Researcher: The target is a gamma-glutamylcyclotransferase from a Pseudobdellovibrionaceae bacterium, and the binder is an antibody Fv.

Target sequence: MKNYIIGYGSLINTESQNITGQTLSSQPVFLQGYSRSWSVIYDDLQFCALGVYQNKSSQINVVLFEVENMQVFDQREHGYTRVELDRNLLTVWNQNEKIPATGKIWIYLPYEEKFGKPSEKHFIWQSYIDVILMGCLSVDDKFAQEFMKTTTGYRPEFLKEDRRDSAYLKALKTYNPETVDQILAGARQD

Starting design: VH: EVQLLESGGGVVQPGGSLRLSCAASGFSLSTLSNNWVRQAPGRGLEWVSAISPSGDKLYYADSVKGRFTISRDNSKNTLYLQMNSLRAEDTAVYYCAKNDVVFFANRAVSYIDYWGQGTLVTVSS VL: DIVMTQSPLSLPVTPGEPASISCRSSQSLLDSRGDILLDWYLQKPGQSPQLLIYLASIRDSGVPDRFSGSGSGTDFTLKISRVEAEDVGVYYCMQRVQTPYTFGQGTRLEIK

Backbone model:
């Protein structure tokens, strides 16, 4: 039985996927019925992460990737609820690709009690959003633009600068902070 | 390039004091937690002390509590360990070490990932 | 304090063969988020310690995939699938679930 996971934040980037576990394939897709926002807070390290929630009128761009071992991902994502998705909610980003006809498709949903927003106590870490956007750019420029268009709650006043010697960024094969900055400067303020 | 350079070690008599310094370059010490870890000659590793990114939380091993004080001067990008009332069992190579961070889908994880070369403290009569 | 106990303390290995190092804690290393706060370090001769594995099982950047970590609760294992000459040194497990952070006694890996 093949298993697939939806990457809607840091898991868009294949380097971040590989920190969690071995992955076999990855493709960009649209996911119908979900919204994405800067909305999951953690007091440890004062961190605000991306979350998703059900919203029947919304569509977001995400990555669908095949994993060898769901147990490894379940252990690493233990702060989330794992939910099976209907493959009919997915459509291809690239016209020459197809949604897998078999196997199970999973998404990790954050617990509701973790919801909040960026603030002086919960920052968007620069290296975190850099990895996400570099993952988007590895698909193409339009994928990165769609990510910013469909992700609400970005608060640039609550970015935490950590680019200088981030091991997280040093693990990237390709890193272009100038391109990321251009995308972020073009983002609509909430 | 990331560098951590410890200094201030030396020979001191029991009951004496020393201040160790750790000069950092290539990154800011205040971004994440910083640590002191020691290793007695021919022995294993022992964590000694840590300071939080904001500097408002200070942590100590029981063996040094009340005698050692960790501090940081952000303008000099330097970590300190003030060691008072030194004992023979404090003889060790003292390392400073920095944390780094990685982000999973839903959380940040910090860990100690880079160590300086160490400075030797010898407490003997 | 959490006591960390490693075995064996000395581990002679023939090059190309597997090696396994055990680490046991006196209490659970699971934190309130569900993370296992157990890290592995290698100290090569004449060098400072270097991180190999964090959170019991995640390899640090640049660590070869012949190194793997596993375990939960109080029992943890570091495995090297094929030992190479550069793997010589002392291996330490460390817990950071609570202060004071504590290390195991170390396992000296040697080529025989």
């Amino acid at each position: 039985m093949k298993n697939y996971i939806i990457g809607y934040g840091s898991l868009i980037n294949t380097e971040s996927q590989n920190i969690t576990g071995q992955t076999l394939s990855s493709q960009p897709v649209f996911l119908q019925g979900y919204s994405r926002s800067w909305s999951v807070i953690y007091d440890d390290l004062q961190f605000c992460a991306l979350g998703v929630y059900q919203n029947k009128s919304s569509q977001i761009n995400v990555v669908l990737f095949e994993v060898e071992n769901m147990q490894v991902f379940d252990q690493r994502e233990h702060g989330y609820t794992r939910v099976e998705l209907d493959r009919n909610l997915l459509t291809v980003w690239n016209q020459n690709e197809k949604i897998p006809a078999t196997g199970k498709i999973w998404i990790y949903l954050p617990y509701e009690e973790k919801f909040g927003k960026p603030s002086e106590k919960h920052f968007i870490w620069q290296s975190y959003i850099d990895v996400i956007l570099m993952g988007c750019l590895s698909v193409d420029d339009k994928f990165a633009q769609e990510f910013m268009k469909t992700t609400t709650g970005y608060r640039p006043e609550f970015l935490k600068e950590d680019r200088r010697d981030s091991a997280y960024l040093k693990a990237l094969k390709t890193y272009n902070p100038e391109t990321v900055d251009q995308i972020l400067a073009g983002a609509r303020q909430d | 390039e990331v560098q951590l350079l410890e200094s201030g070690g030396g020979v001191v008599q029991p009951g004496g004091s020393l201040r160790l310094s750790c000069a950092a370059s290539g990154f800011s010490l205040s971004t994440l937690s910083n640590n002191w870890v020691r290793q007695a000659p021919g022995r294993g590793l022992e964590w000694v002390s840590a300071i939080s990114p904001s500097g408002d939380k200070l942590y100590y091993a029981d063996s040094v509590k009340g005698r050692f004080t960790i501090s940081r001067d952000n303008s000099k990008n330097t970590l300190y360990l003030q060691m008072n009332s030194l004992r023979a069992e404090d003889t060790a190579v003292y390392y400073c070490a920095k944390n780094d961070v990685v982000f999973f889908a839903n959380r940040a994880v910090s860990y100690i990932d880079y160590w300086g070369q160490g400075t030797l403290v010898t407490v003997s009569s | 304090d959490i006591v960390m106990t490693q075995s064996p303390l000395s581990l002679p290995v023939t090059p190309g063969e597997p090696a396994s190092i055990s680490c046991r804690s006196s209490q659970s290393l699971l934190d309130s988020r569900g993370d296992i706060l157990l890290d592995w370090y290698l100290q090569k001769p004449g060098q400072s310690p270097q991180l190999l594995i964090y959170l019991a099982s995640i390899r640090d950047s640049g660590v070869p995939d012949r190194f793997s970590g596993s375990g939960s609760g109080t029992d943890f294992t570091l495995k090297i699938s094929r030992v190479e000459a550069e793997d010589v040194g002392v291996y330490y497990c460390m817990q950071r679930v609570q202060t004071p952070y504590t290390f195991g006694q170390g396992t000296r890996l040697e080529i025989k």

Where does the antibody sit?

Modeller: Mainly through heavy-chain CDR-H3, in a site lined by target S10, I19, L45, F47, R76, W125, Y128 and Y168. Numbering is sequential along each chain, not by an antibody scheme. Every structure, and every gain or loss in binding, is computed rather than measured.

Researcher: Is heavy-chain F27H a gain-of-affinity edit?

Modeller: No, predicted affinity falls. Heavy-chain F27, in CDR-H1, has no lasting target contact, and the variant has no reliable pose, so contacts don't explain the loss.

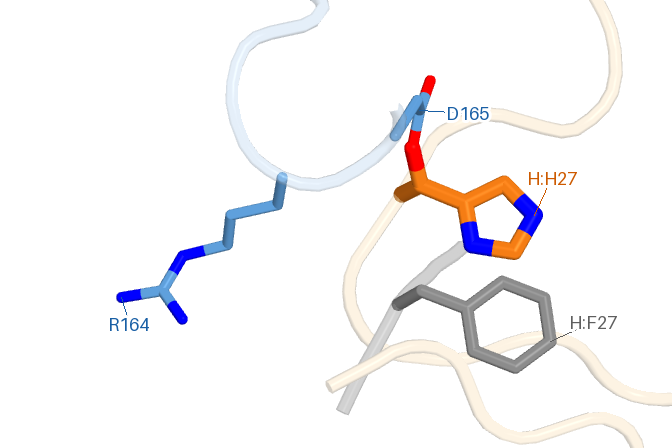
Heavy-chain F27H near target R164 and D165, with the old side chain gray, the new one orange and target residues blue. Throughout, dashed lines are the polar contacts of just the one model drawn; the discussion ignores those that don't recur across predictions.

Researcher: What would you expect from light-chain R33N with G34T?

Modeller: Expect weaker binding, likely. Both CDR-L1 residues graze target H78, and light-chain R33 also brushes target D44. The variant's placement is uncertain; losing a positive charge or glycine's flexibility could be responsible.

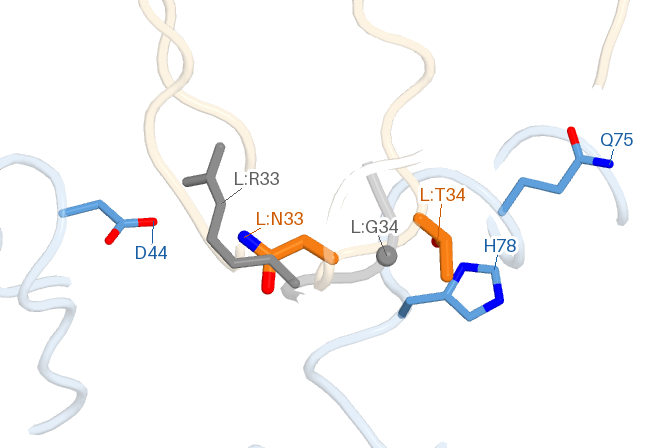
Light-chain R33N and G34T near target D44, Q75 and H78.

Researcher: Heavy-chain V101D with light-chain D35H: keep or toss?

Modeller: Toss; predicted binding worsens sharply, with no dependable pose. Heavy-chain V101, in CDR-H3, rests against target W125, where a charge probably suits the ring less well. Light-chain D35 has no steady contact here, but could share the blame.

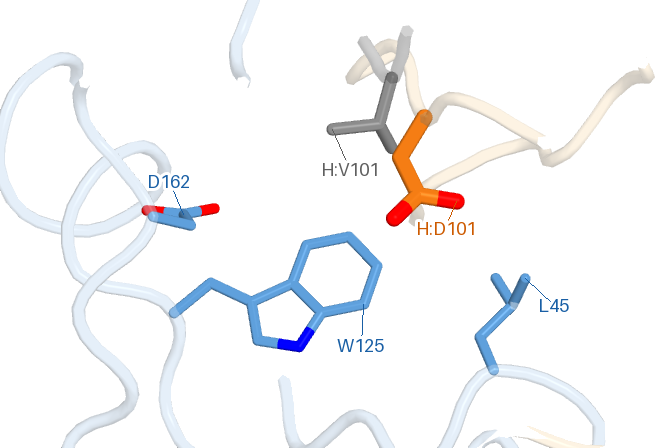
Heavy-chain V101D near target L45, W125 and D162.

Researcher: Does heavy-chain N106A with D113L gain affinity?

Modeller: No, computed affinity drops, and the pose is unresolved. In CDR-H3, heavy-chain N106 lies against target Y80 and hydrogen-bonds through its backbone to target Y42, while heavy-chain D113 makes no stable contact. Alanine keeps that backbone, so the loss may involve the missing polar side chains or loop shape.

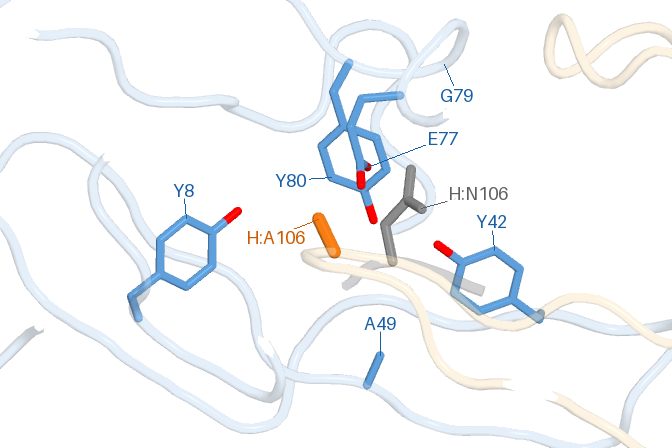
Heavy-chain N106A near target Y42, E77 and Y80.

Researcher: What should heavy-chain R107Y with A108M do?

Modeller: Expect much weaker binding. Heavy-chain R107 hydrogen-bonds to the backbone of target R76, and heavy-chain A108 nestles against target L45 and F47. No clear pose emerges, but tyrosine may miss that bond, and methionine may crowd the space.

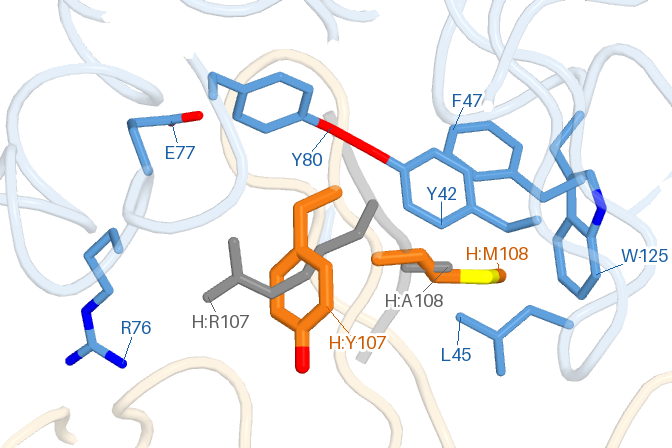
Heavy-chain R107Y and A108M near target L45, F47 and R76.

Researcher: Keep or toss heavy-chain G26L with D100A?

Modeller: Toss; modelled binding is far worse, without a settled pose. Heavy-chain G26, in CDR-H1, skims target R164 and D165. Heavy-chain D100, in CDR-H3, touches target A167 and hydrogen-bonds to its backbone, which alanine's side chain cannot do.

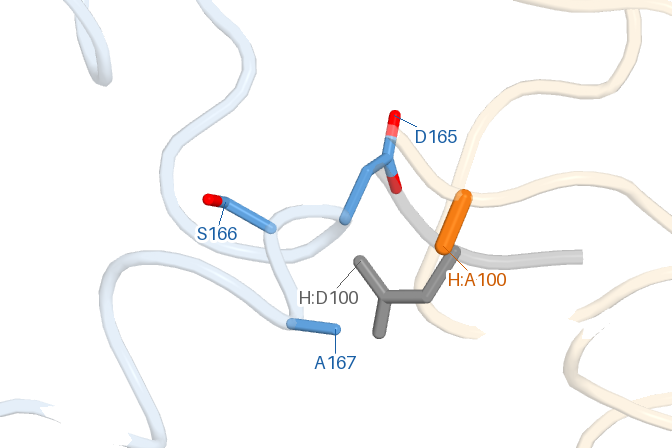
Heavy-chain D100A near target D165, S166 and A167.

Researcher: Is heavy-chain G26R with D100Y an affinity gain?

Modeller: No, predicted affinity drops steeply. Arginine could in principle pair with target D165, but no convincing pose appears. Tyrosine is probably too long to reproduce aspartate's bond to target A167.

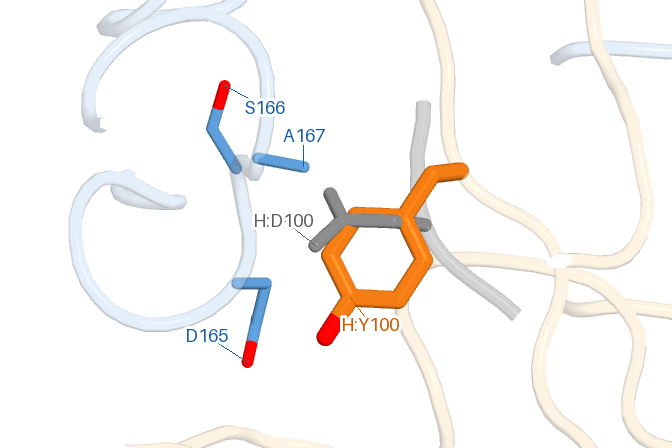
Heavy-chain D100Y near target D165, S166 and A167.

Researcher: What would you expect from heavy-chain V101N with A105R?

Modeller: Much weaker binding, likely, and the pose is indeterminate. Asparagine puts a polar group where valine meets target W125. Heavy-chain A105, at the CDR-H3 tip, touches target L11 and makes backbone hydrogen bonds to target S10 and Y128; arginine may be too large there.

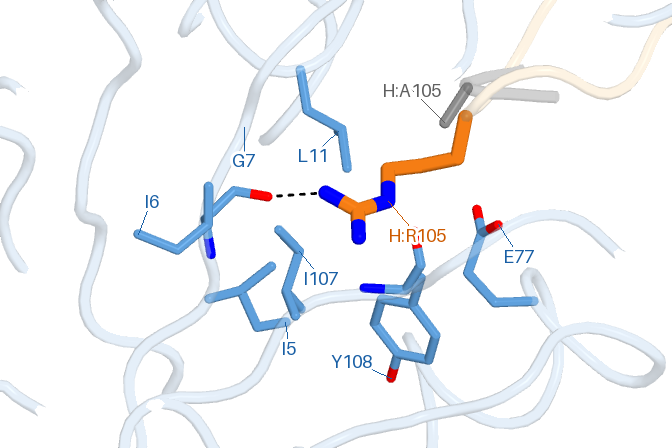
Heavy-chain A105R near target L11, E77 and Y108.

Researcher: Heavy-chain S110M with light-chain G34S: keep or toss?

Modeller: Toss; computed binding is much poorer, with no trustworthy placement. Heavy-chain S110, in CDR-H3, sits against target L45 and may lack room for methionine. Light-chain G34, at the edge of target H78, may also need its flexibility.

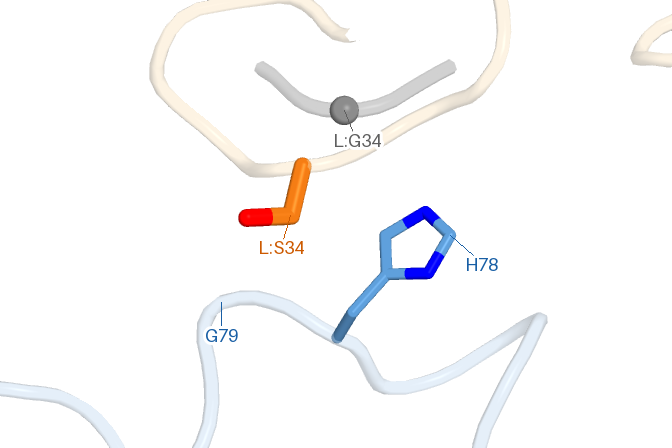
Light-chain G34S near target H78 and G79.

Researcher: Does heavy-chain G26I with D100N raise affinity?

Modeller: No, predicted affinity falls heavily, again leaving the pose unclear. Asparagine nearly matches aspartate's shape, so the bond to target A167 may depend on charge. However, all three pairs also replace the glycine beside target R164, which alone could explain their losses.

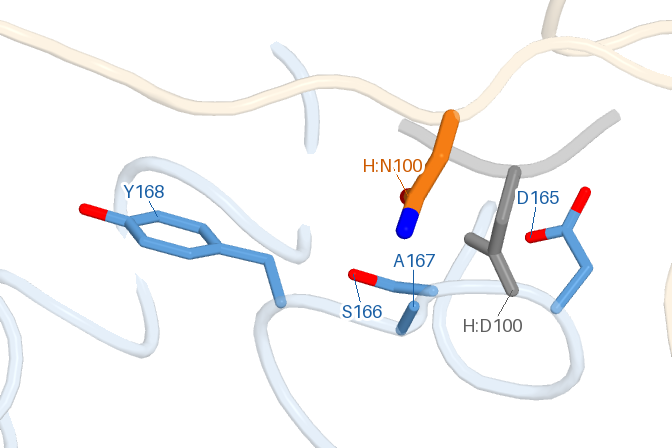
Heavy-chain D100N near target D165, A167 and Y168.

Researcher: What do you expect of heavy-chain A105L with R107N?

Modeller: Expect far weaker binding, with no firm pose. Leucine adds bulk beside target S10 and L11, and asparagine may be too short to reach the backbone of target R76 as arginine does.

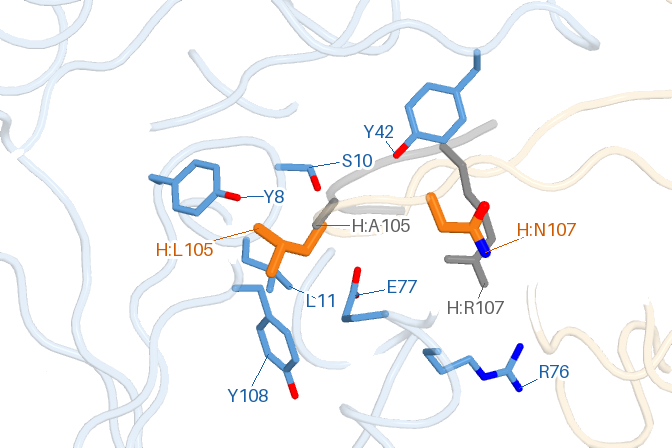
Heavy-chain A105L and R107N near target S10, L11 and R76.

Researcher: And heavy-chain A105L alone: keep or toss?

Modeller: Toss; predicted binding worsens, though less than with the pair, suggesting heavy-chain R107N adds its own cost. The pose stays uncertain, but despite neighbouring target L11, this spot seems unsuited to a larger hydrophobic group.

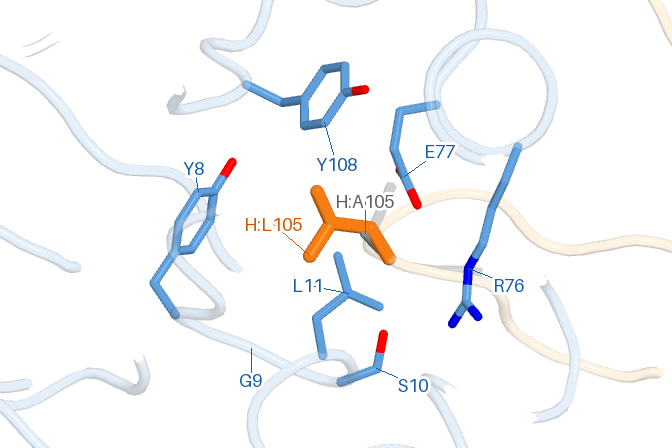
Heavy-chain A105L near target S10, L11 and E77.

Researcher: Is heavy-chain P53L with N106D a gain in affinity?

Modeller: Yes, predicted affinity improves, and both edits enter the working design. In CDR-H2, proline makes no steady contact, whereas leucine reaches target Q46. Heavy-chain N106 leans on target Y80 with a backbone hydrogen bond to target Y42; the aspartate's backbone bonds to target Y80 instead. Added contact surface or a reseated loop could explain the gain, and neither edit can be credited alone.

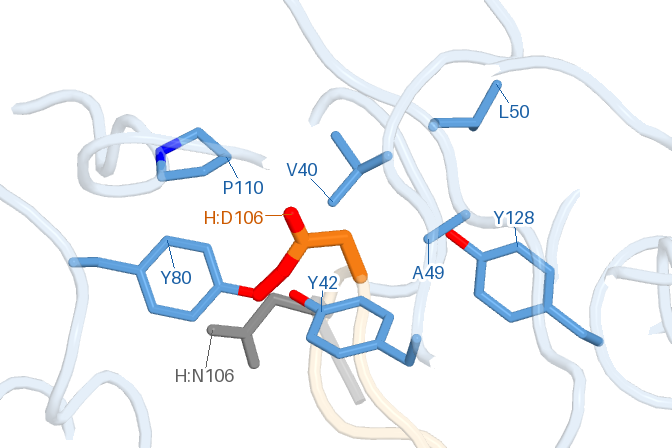
Heavy-chain N106D near target Y42, Y80 and Y128.

Researcher: What would you expect from adding heavy-chain A105D?

Modeller: Expect stronger binding, probably, so it joins the working design. The alanine now lies against target E77, with a backbone hydrogen bond to target S10. Aspartate keeps that bond, touches and hydrogen-bonds to target T20, and forms a salt bridge with target R76. Heavy-chain F104 also gains contact with target Y168. These additions apparently outweigh repulsion from target E77. Leucine and arginine, tried in the starting design, could not make that salt bridge.

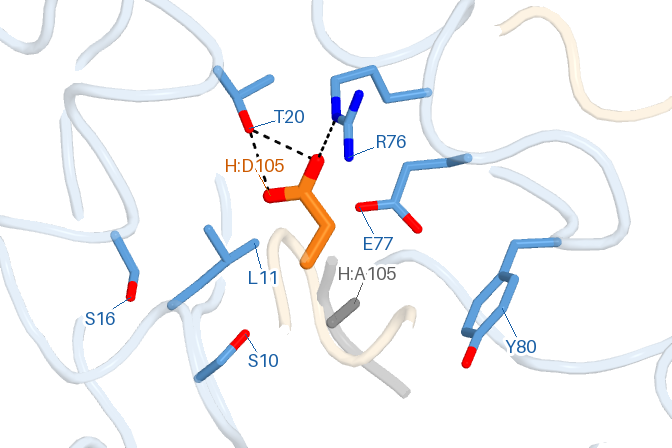
Heavy-chain A105D near target S10, T20, R76 and E77.

Researcher: Heavy-chain G26E with S54R: keep or toss?

Modeller: Toss; modelled binding deteriorates greatly, and no credible pose remains. Heavy-chain G26 now hydrogen-bonds through its backbone to target R164, while heavy-chain S54, in CDR-H2, only grazes target Q46. Every replacement of this glycine accompanies a large loss, hinting that its backbone shape matters, though none is isolated.

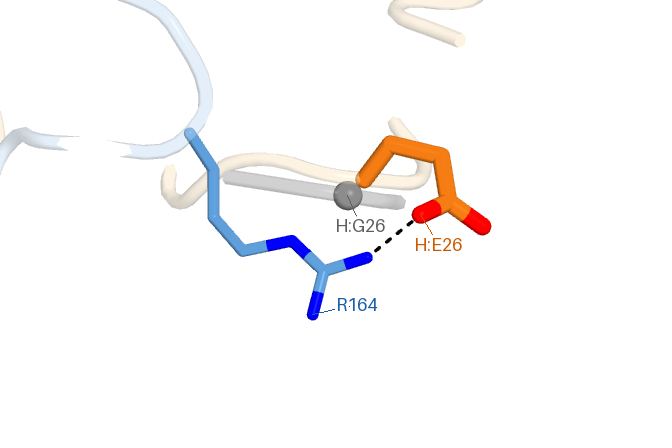
Heavy-chain G26E near target R164.

Researcher: Does heavy-chain S110Y gain affinity?

Modeller: No, predicted affinity is much lower. Serine fits against target L45, while the tyrosine variant cannot be placed reliably. As with methionine, crowding is plausible, and here no second edit clouds the result.

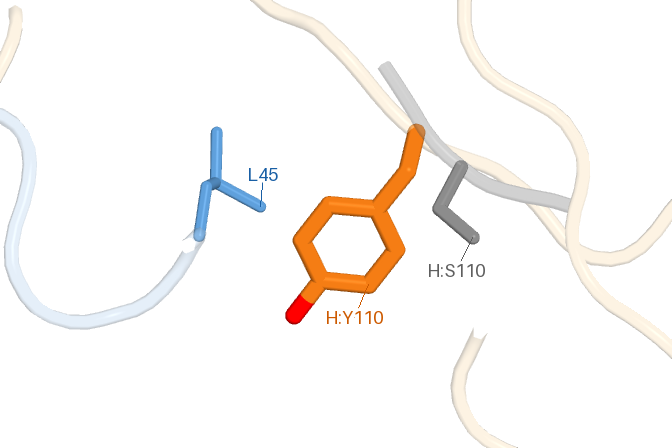
Heavy-chain S110Y near target L45.

Researcher: Which design is best overall?

Modeller: The one carrying heavy-chain P53L, A105D and N106D. It is predicted to bind far better than the start, with moderate confidence in its interface.

Final design: VH: EVQLLESGGGVVQPGGSLRLSCAASGFSLSTLSNNWVRQAPGRGLEWVSAISLSGDKLYYADSVKGRFTISRDNSKNTLYLQMNSLRAEDTAVYYCAKNDVVFFDDRAVSYIDYWGQGTLVTVSS VL: DIVMTQSPLSLPVTPGEPASISCRSSQSLLDSRGDILLDWYLQKPGQSPQLLIYLASIRDSGVPDRFSGSGSGTDFTLKISRVEAEDVGVYYCMQRVQTPYTFGQGTRLEIK

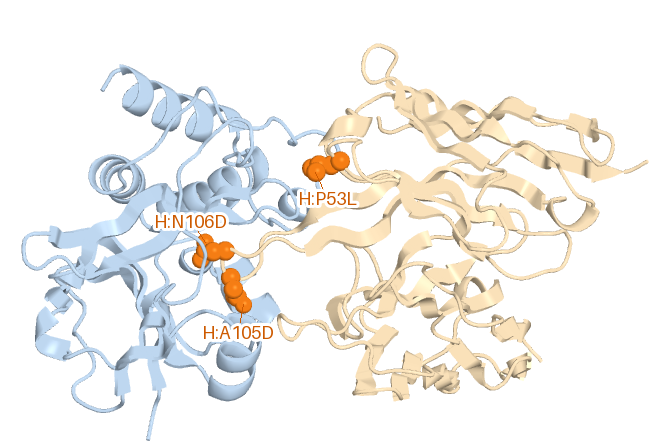
The final complex, with the target pale blue, the binder pale orange and side chains that differ from the start as orange spheres.

Researcher: What does this target want from a binder?

Modeller: The predictions favor a CDR-H3 that is hydrophobic first, then charged. Heavy-chain V101, V102, F103 and F104 together cover target I19, F47, W125, Y128 and Y168, though V102, F103 and F104 are never varied. Heavy-chain L53 adds contact with target L45, Q46 and W125.

At the tip, they favor short acidic side chains: heavy-chain D105 engages target T20 and R76, and in the final model heavy-chain D106 hydrogen-bonds to target S10 and Y128. Heavy-chain R107 supplies a long, positive side chain, reaching the backbone of target R76 and H78 and pairing with target E113. Further salt bridges join heavy-chain K98 to target D165 and light-chain D35 to target R76.

They disfavor leucine at heavy-chain 105 and tyrosine at heavy-chain 110. On the weaker evidence of paired edits, they also favor keeping heavy-chain G26 and D100, and avoiding polar groups at heavy-chain 101 or bulk at heavy-chain 108.